# Antibody contacts on a Mesorhizobium lipocalin-like protein

A valine on one strand of the target meets both chains of the starting antibody, offering a side chain for packing and a backbone for hydrogen bonds. The target is a lipocalin-like domain-containing protein from Mesorhizobium, and the binder is an antibody Fv. All structures and outcomes here are computed, and none is measured.

Target sequence: MPPGEDVPAKYVAFSGIWGGQLDGMYDGKLAVLTITRGGNVTATYAWGDVADNKPGVADGEGKIFGNTLKLRRLPNGADVSAVIQADGTLAVTYGLADRTYTGTFTKQ

Starting design: VH: QVQLVQSGAEVKKPGASVKVSCKASGYTFEEHILHWVRQAPGQGLEWMGYILPLLDVIKYNEKFKGKATMTSDTSASTAYMELSSLRSDDTAVYYCARLHSGRVKEDYWGQGTTVTVSS VL: DIVMTQSPSTLSASVGDRVTITCKASQSINKYLAWYQQKPGKAPKLLISDATKLQSGVPSRFSGSGSGTEFTLTISSLQPDDFATYFCQQRRSDPRTFGQGTKLEIK

Modelled complex:
């Protein structure tokens, strides 16, 4: 049971395994594994090809600010953030170099 | 206590296959990346790839595609690596490892499995 | 693939010596470098992560420095237990390549 006691329901909404496509073509998966009362998160992000980047996976830490989860910069240089939507999806932004890719991820 | 315990040494003839196991304990097996690394006699370390069961992610070092097949059994908390069409230059110690990362503060290595391929 | 080149390949030193091992990456790996110690018949032991972060239980005589493409492992006062082979590994991108190793021998 990943979320701890007293974790706000708004943070718990981020918990789980999420998948989708960035810009409708680049596969992504996000596993949000632990969430603390203060909104600190451990997660794993797996990416398919993104422009010139090869597929990979990295463990990361992140933090929830309001409705937005931001991960610390991944080893490949990517900045990943996710906004929880009213319909229960995540609006994911993947920033690499000077490029931004976006997509809607659904809980798996 | 995180532990990775590997299967025992194997002696095989050229052309055979071998399946090395890595049993994990002390953590939620499917949630963590597990790496495979080999070391041929008198040589350095070579990263072979990794598996992350939770997300169905498997990645091979291109050098080992077609040679190695990585699988896992989450109910047994066990990862496997099968080596096919063995040749003498596949003789090595094969390690599984859970490496330090943003979620994991320490490395955990299996004890290694020696695979010897000789005629 | 990112090639990791260590120098020297073999180093002879005496107890009490200051020892420096270098590792050069063929392209920037930012801080994503690990240093390992390996003794015969044993799995590698992580000494330093993220170029400079000393692992728990590792003696303070070990230190790491560098970023980008050039990295250094230093042992400030060599002890008998430190005679081993040392490897760097980059963890920025796959394949997560190792350096070829540096064998540290007793003089």
């Amino acid at each position: 049971m990943p979320p701890g006691e007293d974790v706000p329901a708004k943070y718990v909404a981020f918990s789980g395994i999420w998948g989708g496509q960035l810009d409708g073509m680049y596969d992504g998966k996000l596993a949000v594994l632990t969430i603390t009362r203060g909104g600190n998160v451990t997660a794993t992000y797996a990416w398919g090809d993104v422009a010139d980047n090869k597929p990979g996976v990295a463990d990361g830490e992140g933090k929830i600010f309001g409705n937005t989860l931001k991960l610390r910069r991944l080893p490949n240089g990517a900045d990943v953030s996710a906004v929880i939507q009213a319909d229960g999806t995540l609006a994911v932004t993947y920033g690499l170099a000077d490029r931004t890719y976006t997509g809607t991820f659904t809980k798996q | 206590q995180v532990q990775l315990v590997q299967s025992g040494a194997e002696v095989k003839k050229p052309g055979a296959s071998v399946k090395v196991s890595c049993k994990a304990s002390g953590y939620t097996f499917e949630e963590h990346i597990l790496h495979w690394v080999r070391q041929a006699p008198g040589q350095g370390l070579e990263w072979m790839g990794y598996i992350l069961p939770l997300l169905d992610v498997i990645k091979y070092n291109e050098k080992f595609k077609g040679k190695a097949t990585m699988t896992s059994d989450t109910s047994a908390s066990t990862a496997y690596m099968e080596l096919s069409s063995l040749r003498s230059d596949d003789t090595a110690v094969y390690y599984c490892a859970r490496l330090h990362s943003g979620r994991v503060k320490e490395d955990y290595w299996g004890q290694g499995t020696t695979v010897t391929v000789s005629s | 693939d990112i090639v990791m080149t260590q120098s020297p390949s073999t180093l002879s030193a005496s107890v009490g010596d200051r020892v420096t091992i270098t590792c050069k990456a063929s392209q920037s790996i930012n801080k994503y470098l690990a240093w390992y110690q390996q003794k015969p018949g044993k799995a590698p032991k992580l000494l330093i992560s993220d170029a400079t972060k000393l692992q728990s239980g590792v003696p303070s005589r070990f230190s790491g420095s560098g970023s980008g493409t050039e990295f250094t492992l230093t042992i400030s006062s060599l002890q008998p237990d430190d005679f081993a082979t040392y490897f760097c590994q980059q963890r920025r991108s796959d394949p997560r390549t190792f350096g070829q190793g540096t064998k540290l021998e007793i003089k």

Numbering is sequential along each chain and follows no antibody convention. Each variant is made from, and compared with, the working design, meaning the best one so far.

## The CDR loops around the target strands

The variant with heavy-chain Leu55Ile and light-chain Arg96Lys is predicted to bind less strongly. In the working design, Leu55 in CDR-H2 rests against target Lys29 and Ala31, its backbone hydrogen-bonded to Lys29, while Arg96 in CDR-L3 bonds to the backbone of target Val57. Branching nearer the backbone or losing the guanidinium group could disturb these contacts, but the variant has no reliable pose and the two effects cannot be separated.

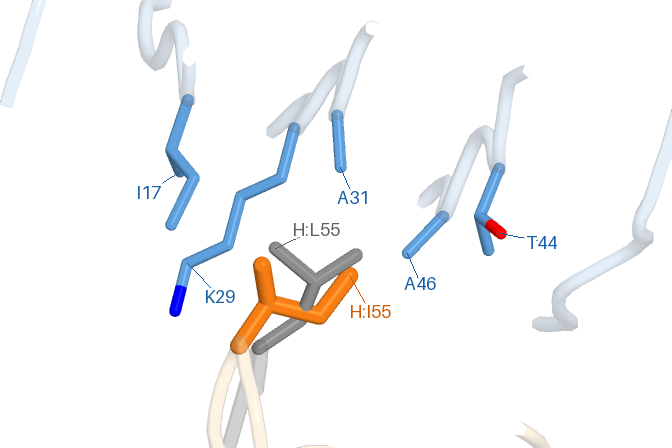
Heavy-chain Leu55Ile near target Ile17, Lys29 and Ala31, with the old side chain gray, the new one orange and target residues blue. In every panel, a dashed line is a polar contact in that particular model; some don't hold up in repeat predictions, and the text doesn't count them.

With heavy-chain Ile33Phe and Arg103Asn present, the binder's hold is expected to loosen greatly. Ile33 in CDR-H1 touches target Val57. Arg103 in CDR-H3 lies along target Leu33, Thr42 and Asp59 and forms a salt bridge with the aspartate. Phenylalanine may crowd the valine, and asparagine gives up reach and charge, but neither can be blamed alone.

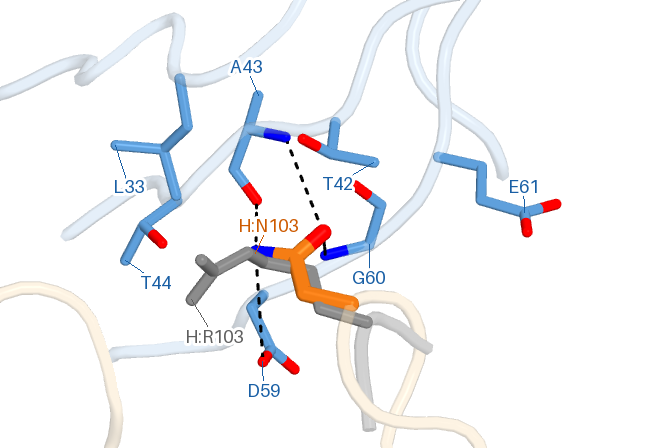
Heavy-chain Arg103Asn beside target Leu33, Thr42 and Asp59.

It would seem that heavy-chain Leu55Gln leaves predicted affinity lower. The new placement is uncertain, but a polar amide is plausibly a poorer partner than leucine for target Ala31 and the hydrocarbon stem of target Lys29.

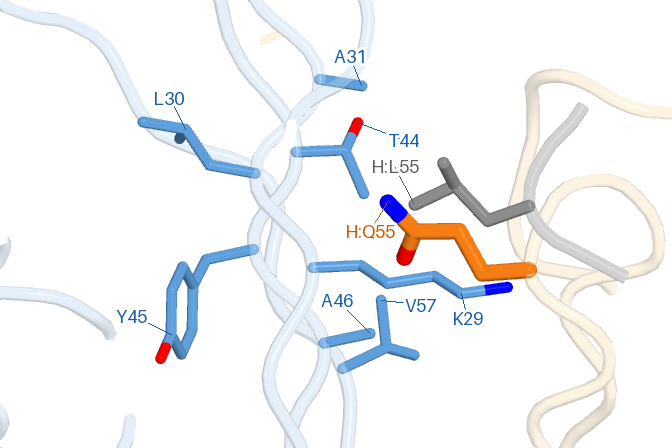
Heavy-chain Leu55Gln with target Lys29, Ala31 and Ala46.

Carrying heavy-chain Leu54Trp, the binder is severely impaired in modelled binding. This CDR-H2 leucine makes a nonpolar contact with target Ile17. Tryptophan is also hydrophobic, so its bulk is the likelier problem, though no dependable pose shows a clash.

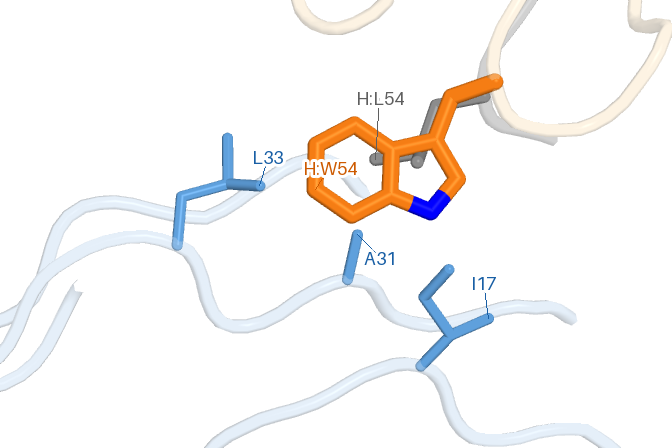
Heavy-chain Leu54Trp laid onto the earlier design's pose, near target Ile17, Ala31 and Leu33.

Computed binding by the heavy-chain Leu52Ile variant trails that of the working design. Leu52, also in CDR-H2, only grazes target Thr44 and Val57, and the variant cannot be placed with confidence. Such faint contacts do little to explain the loss.

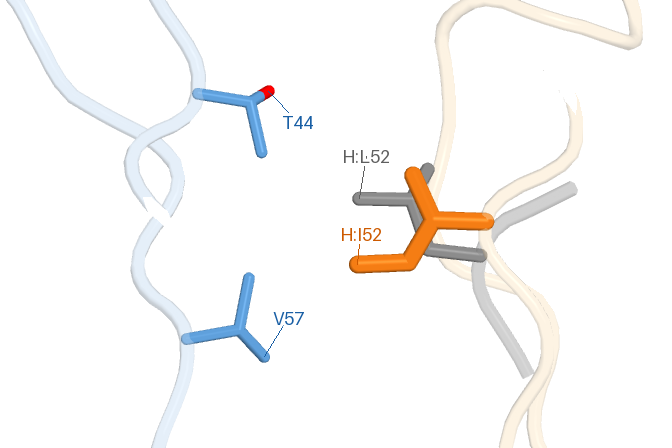
Heavy-chain Leu52Ile facing target Thr44 and Val57.

Once heavy-chain Glu31Met is introduced, the antibody becomes a weaker binder in the prediction. Glu31 in CDR-H1 leans on target Leu33. Methionine might seem a natural partner for leucine, yet the complex becomes uncertain, which suggests that hydrophobicity alone is not enough here.

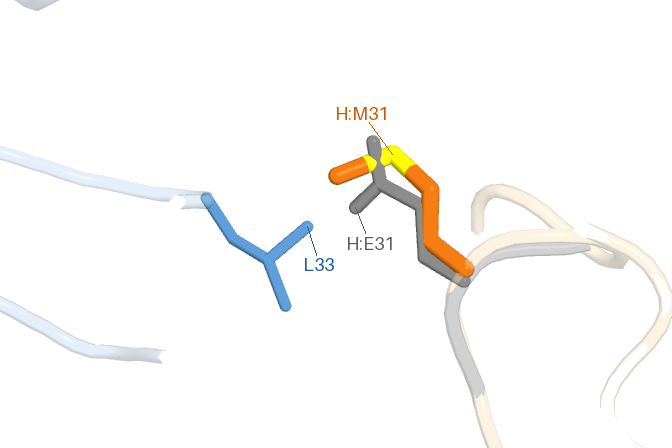
Heavy-chain Glu31Met next to target Leu33.

The heavy-chain Tyr50Ala variant is computed to bind less strongly. Tyr50 in CDR-H2 both packs against target Val57 and hydrogen-bonds to its backbone. Alanine has neither ring nor hydroxyl, so it presumably gives up both interactions.

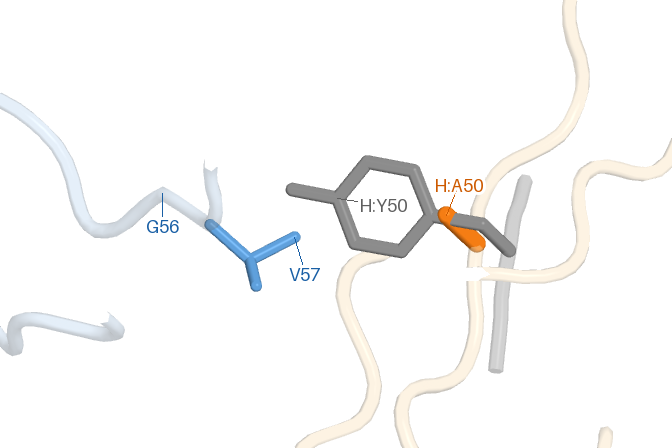
Heavy-chain Tyr50Ala by target Gly56 and Val57.

With heavy-chain Leu55Phe in place, the modelled hold on the target loosens. The replacement stays nonpolar, but a rigid ring may fit target Lys29 and Ala31 less well than leucine does. Its own contacts are unresolved.

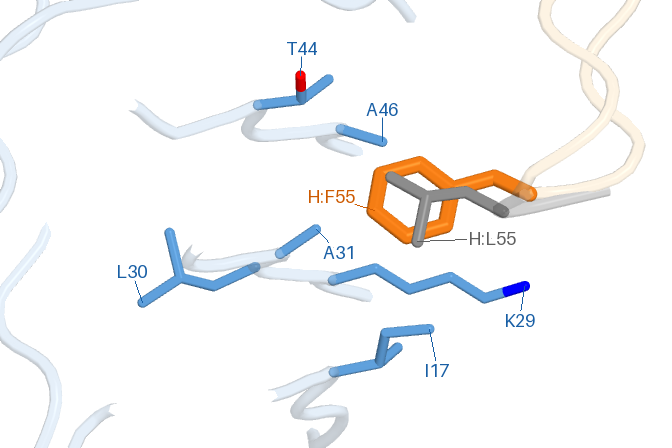
Heavy-chain Leu55Phe among target Ile17, Lys29, Ala31 and Ala46.

Together, heavy-chain Glu31Asp and Leu52Ile appear to leave predicted affinity much lower. The loss exceeds that from Leu52Ile alone, which suggests that aspartate adds a cost in this pairing. It keeps the charge but is one carbon shorter and may not reach target Leu33, although there is no trustworthy pose to confirm this.

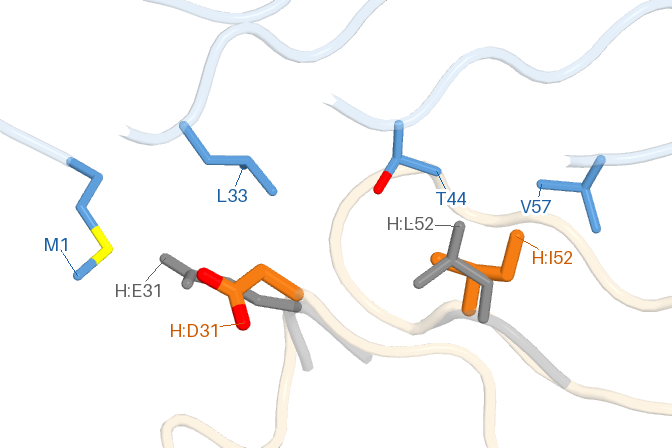
Heavy-chain Glu31Asp and Leu52Ile with target Met1, Leu33, Thr44 and Val57.

## CDR-H2 over target Ile17 and Thr44

Carrying heavy-chain Leu54Glu, the binder is greatly impaired in predicted binding. A carboxylate beside target Ile17 would likely shed water without finding a compensating partner. Taken with the tryptophan result, this suggests that the position needs both nonpolar character and moderate size.

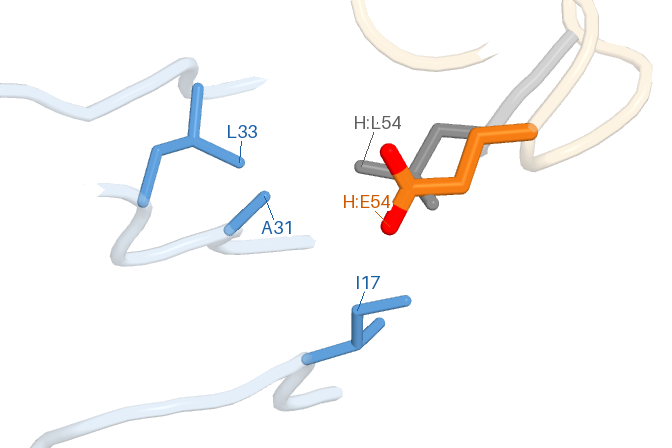
Heavy-chain Leu54Glu laid onto the earlier design's pose, near target Ile17, Ala31 and Leu33.

Modelled binding by the heavy-chain Leu52Tyr variant far surpasses that of the working design. Where leucine only skims target Thr44 and Val57, tyrosine packs against both and hydrogen-bonds to Thr44. Its longer reach and hydroxyl, both absent from isoleucine, probably suit this partly polar surface. Elsewhere, heavy-chain Leu55 gains contact with target Ala46, and light-chain Arg96 loses its bond to the backbone of target Val57. Leu52Tyr enters the working design.

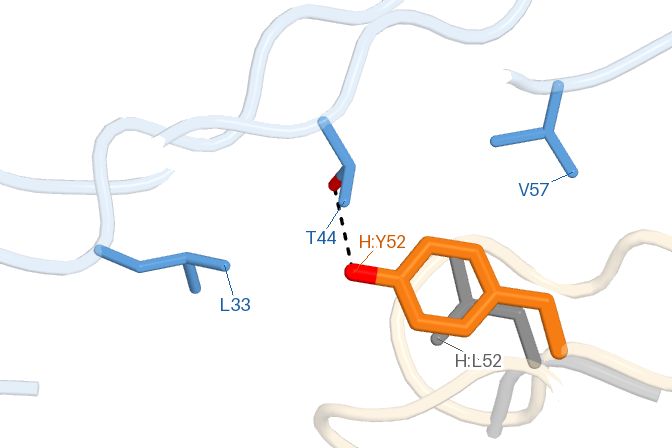
Heavy-chain Leu52Tyr with target Leu33, Thr44 and Val57.

## CDR-H3 and CDR-L3

Once heavy-chain Gly102Ser and light-chain Pro95Ala are introduced, the antibody is predicted to become a much tighter binder. Gly102 only brushes target Glu61, and serine just as lightly brushes target Asp59, Glu61 and Pro75. Light-chain position 95 makes no lasting target contact before or after.

The larger changes lie elsewhere. Heavy-chain Leu55 reaches target Ile17, heavy-chain framework residue Glu62 forms a salt bridge with target Lys54, and light-chain Arg92 regains the contact with target Asn76 seen at the start. Meanwhile, the hydrogen bonds from heavy-chain Leu55 to target Lys29 and from heavy-chain Lys59 to target Pro55 disappear, as does packing between heavy-chain Val57 and target Val57.

Replacing glycine and proline alters backbone freedom, so the loops may settle differently, but neither replacement can be credited alone. Both are carried forward.

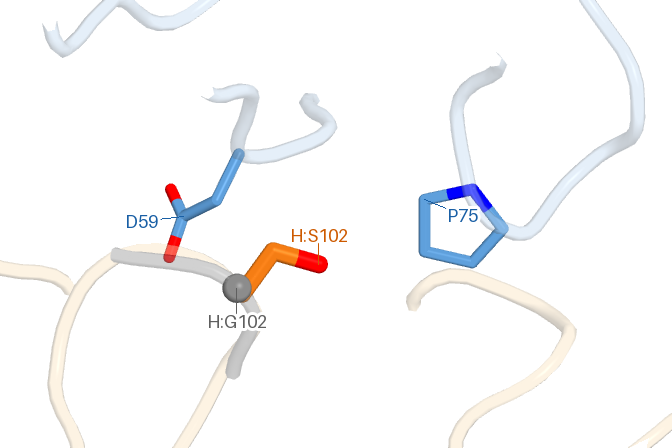
Heavy-chain Gly102Ser near target Asp59 and Pro75.

## CDR-H2 around target Ala31 and Ala46

The variant with heavy-chain Tyr52Trp and Leu55Thr is expected to bind far less strongly. Tryptophan lacks the hydroxyl that Tyr52 can offer target Thr44. Threonine is shorter and more polar than Leu55, which now spans target Ile17, Lys29, Ala31 and Ala46. Either replacement could be responsible, and no clear pose emerges.

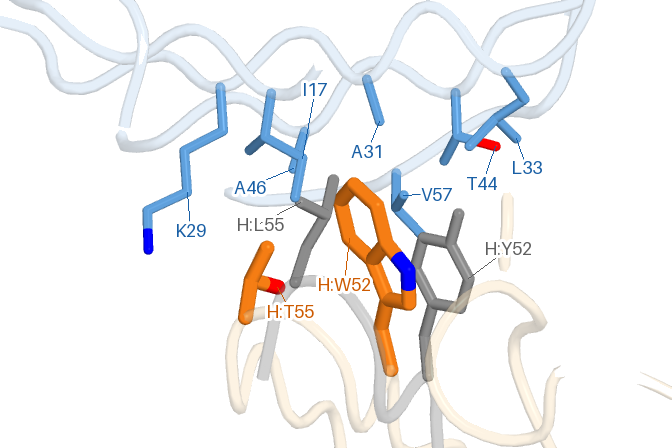
Heavy-chain Tyr52Trp and Leu55Thr with target Ile17, Lys29, Ala31, Thr44, Ala46 and Val57.

With heavy-chain Leu55Phe placed in the current working design, the predicted hold loosens again. This time the ring can be located: it keeps target Lys29, Ala31 and Ala46 and picks up Leu30, but loses Ile17. A loss in both backgrounds suggests that this patch prefers leucine's shape to extra bulk.

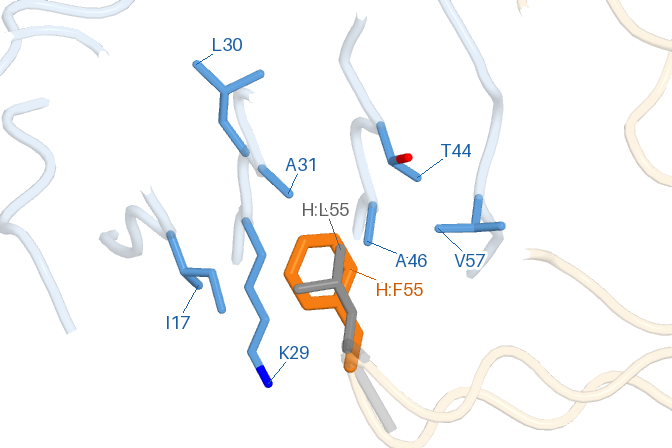
Heavy-chain Leu55Phe beside target Ile17, Lys29, Leu30, Ala31 and Ala46.

## CDR-H3 at target Asp59

It would seem that heavy-chain Arg103Ser leaves computed affinity about where it was. The salt bridge to target Asp59 and the packing on Leu33 and Asp59 go, but serine still touches target Thr42 and hydrogen-bonds to Asp59 through both side chain and backbone. Heavy-chain Ser102 adds a backbone bond to the same aspartate, while heavy-chain Ser101 stops packing against it. The new bonds plausibly offset the losses. The working design keeps arginine.

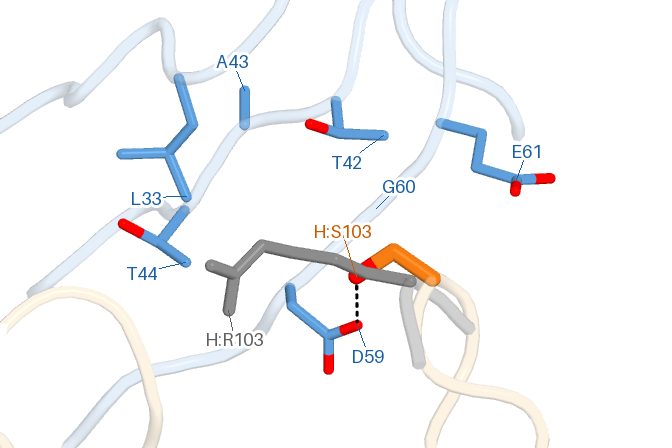
Heavy-chain Arg103Ser with target Leu33, Thr42 and Asp59.

## The whole interface

The best design carries heavy-chain Leu52Tyr and Gly102Ser with light-chain Pro95Ala. Its interface is modelled confidently, and its predicted binding is far better than that of the starting design.

Final design: VH: QVQLVQSGAEVKKPGASVKVSCKASGYTFEEHILHWVRQAPGQGLEWMGYIYPLLDVIKYNEKFKGKATMTSDTSASTAYMELSSLRSDDTAVYYCARLHSSRVKEDYWGQGTTVTVSS VL: DIVMTQSPSTLSASVGDRVTITCKASQSINKYLAWYQQKPGKAPKLLISDATKLQSGVPSRFSGSGSGTEFTLTISSLQPDDFATYFCQQRRSDARTFGQGTKLEIK

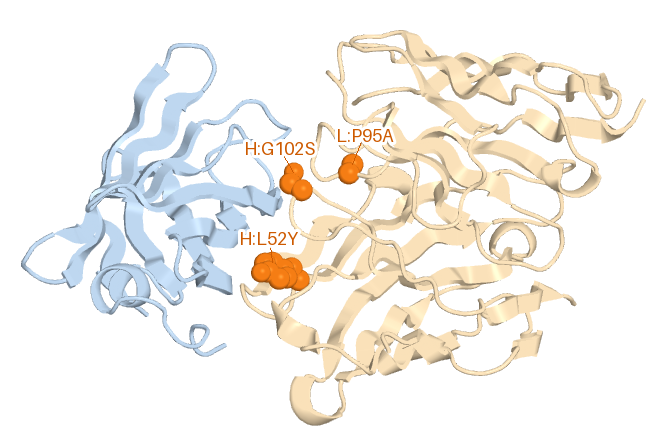
The final complex, with the target pale blue, the binder pale orange and side chains that differ from the start as orange spheres.

The predictions favor an interface built around heavy-chain CDR-H2. Tyrosines at 50 and 52 combine packing on target Val57 with hydrogen bonds to its backbone and to target Thr44, respectively. Leucines at 54 and 55 cover the patch formed by target Ile17, Lys29, Ala31 and Ala46.

Around this core, they favor heavy-chain Glu31 against target Met1 and Leu33, and a polar partner for target Asp59 at heavy-chain 103, where arginine and serine serve about equally. Heavy-chain Ser102 and light-chain Ala95 are supported as a pair. The final model also has salt bridges from heavy-chain Glu62 and Lys105 to target Lys54 and Glu61, respectively, though no variant tests them.

On the heavy chain, the predictions argue against methionine and probably aspartate at 31, alanine at 50, isoleucine at 52, a bulky or acidic residue at 54, and a polar amide or aromatic ring at 55.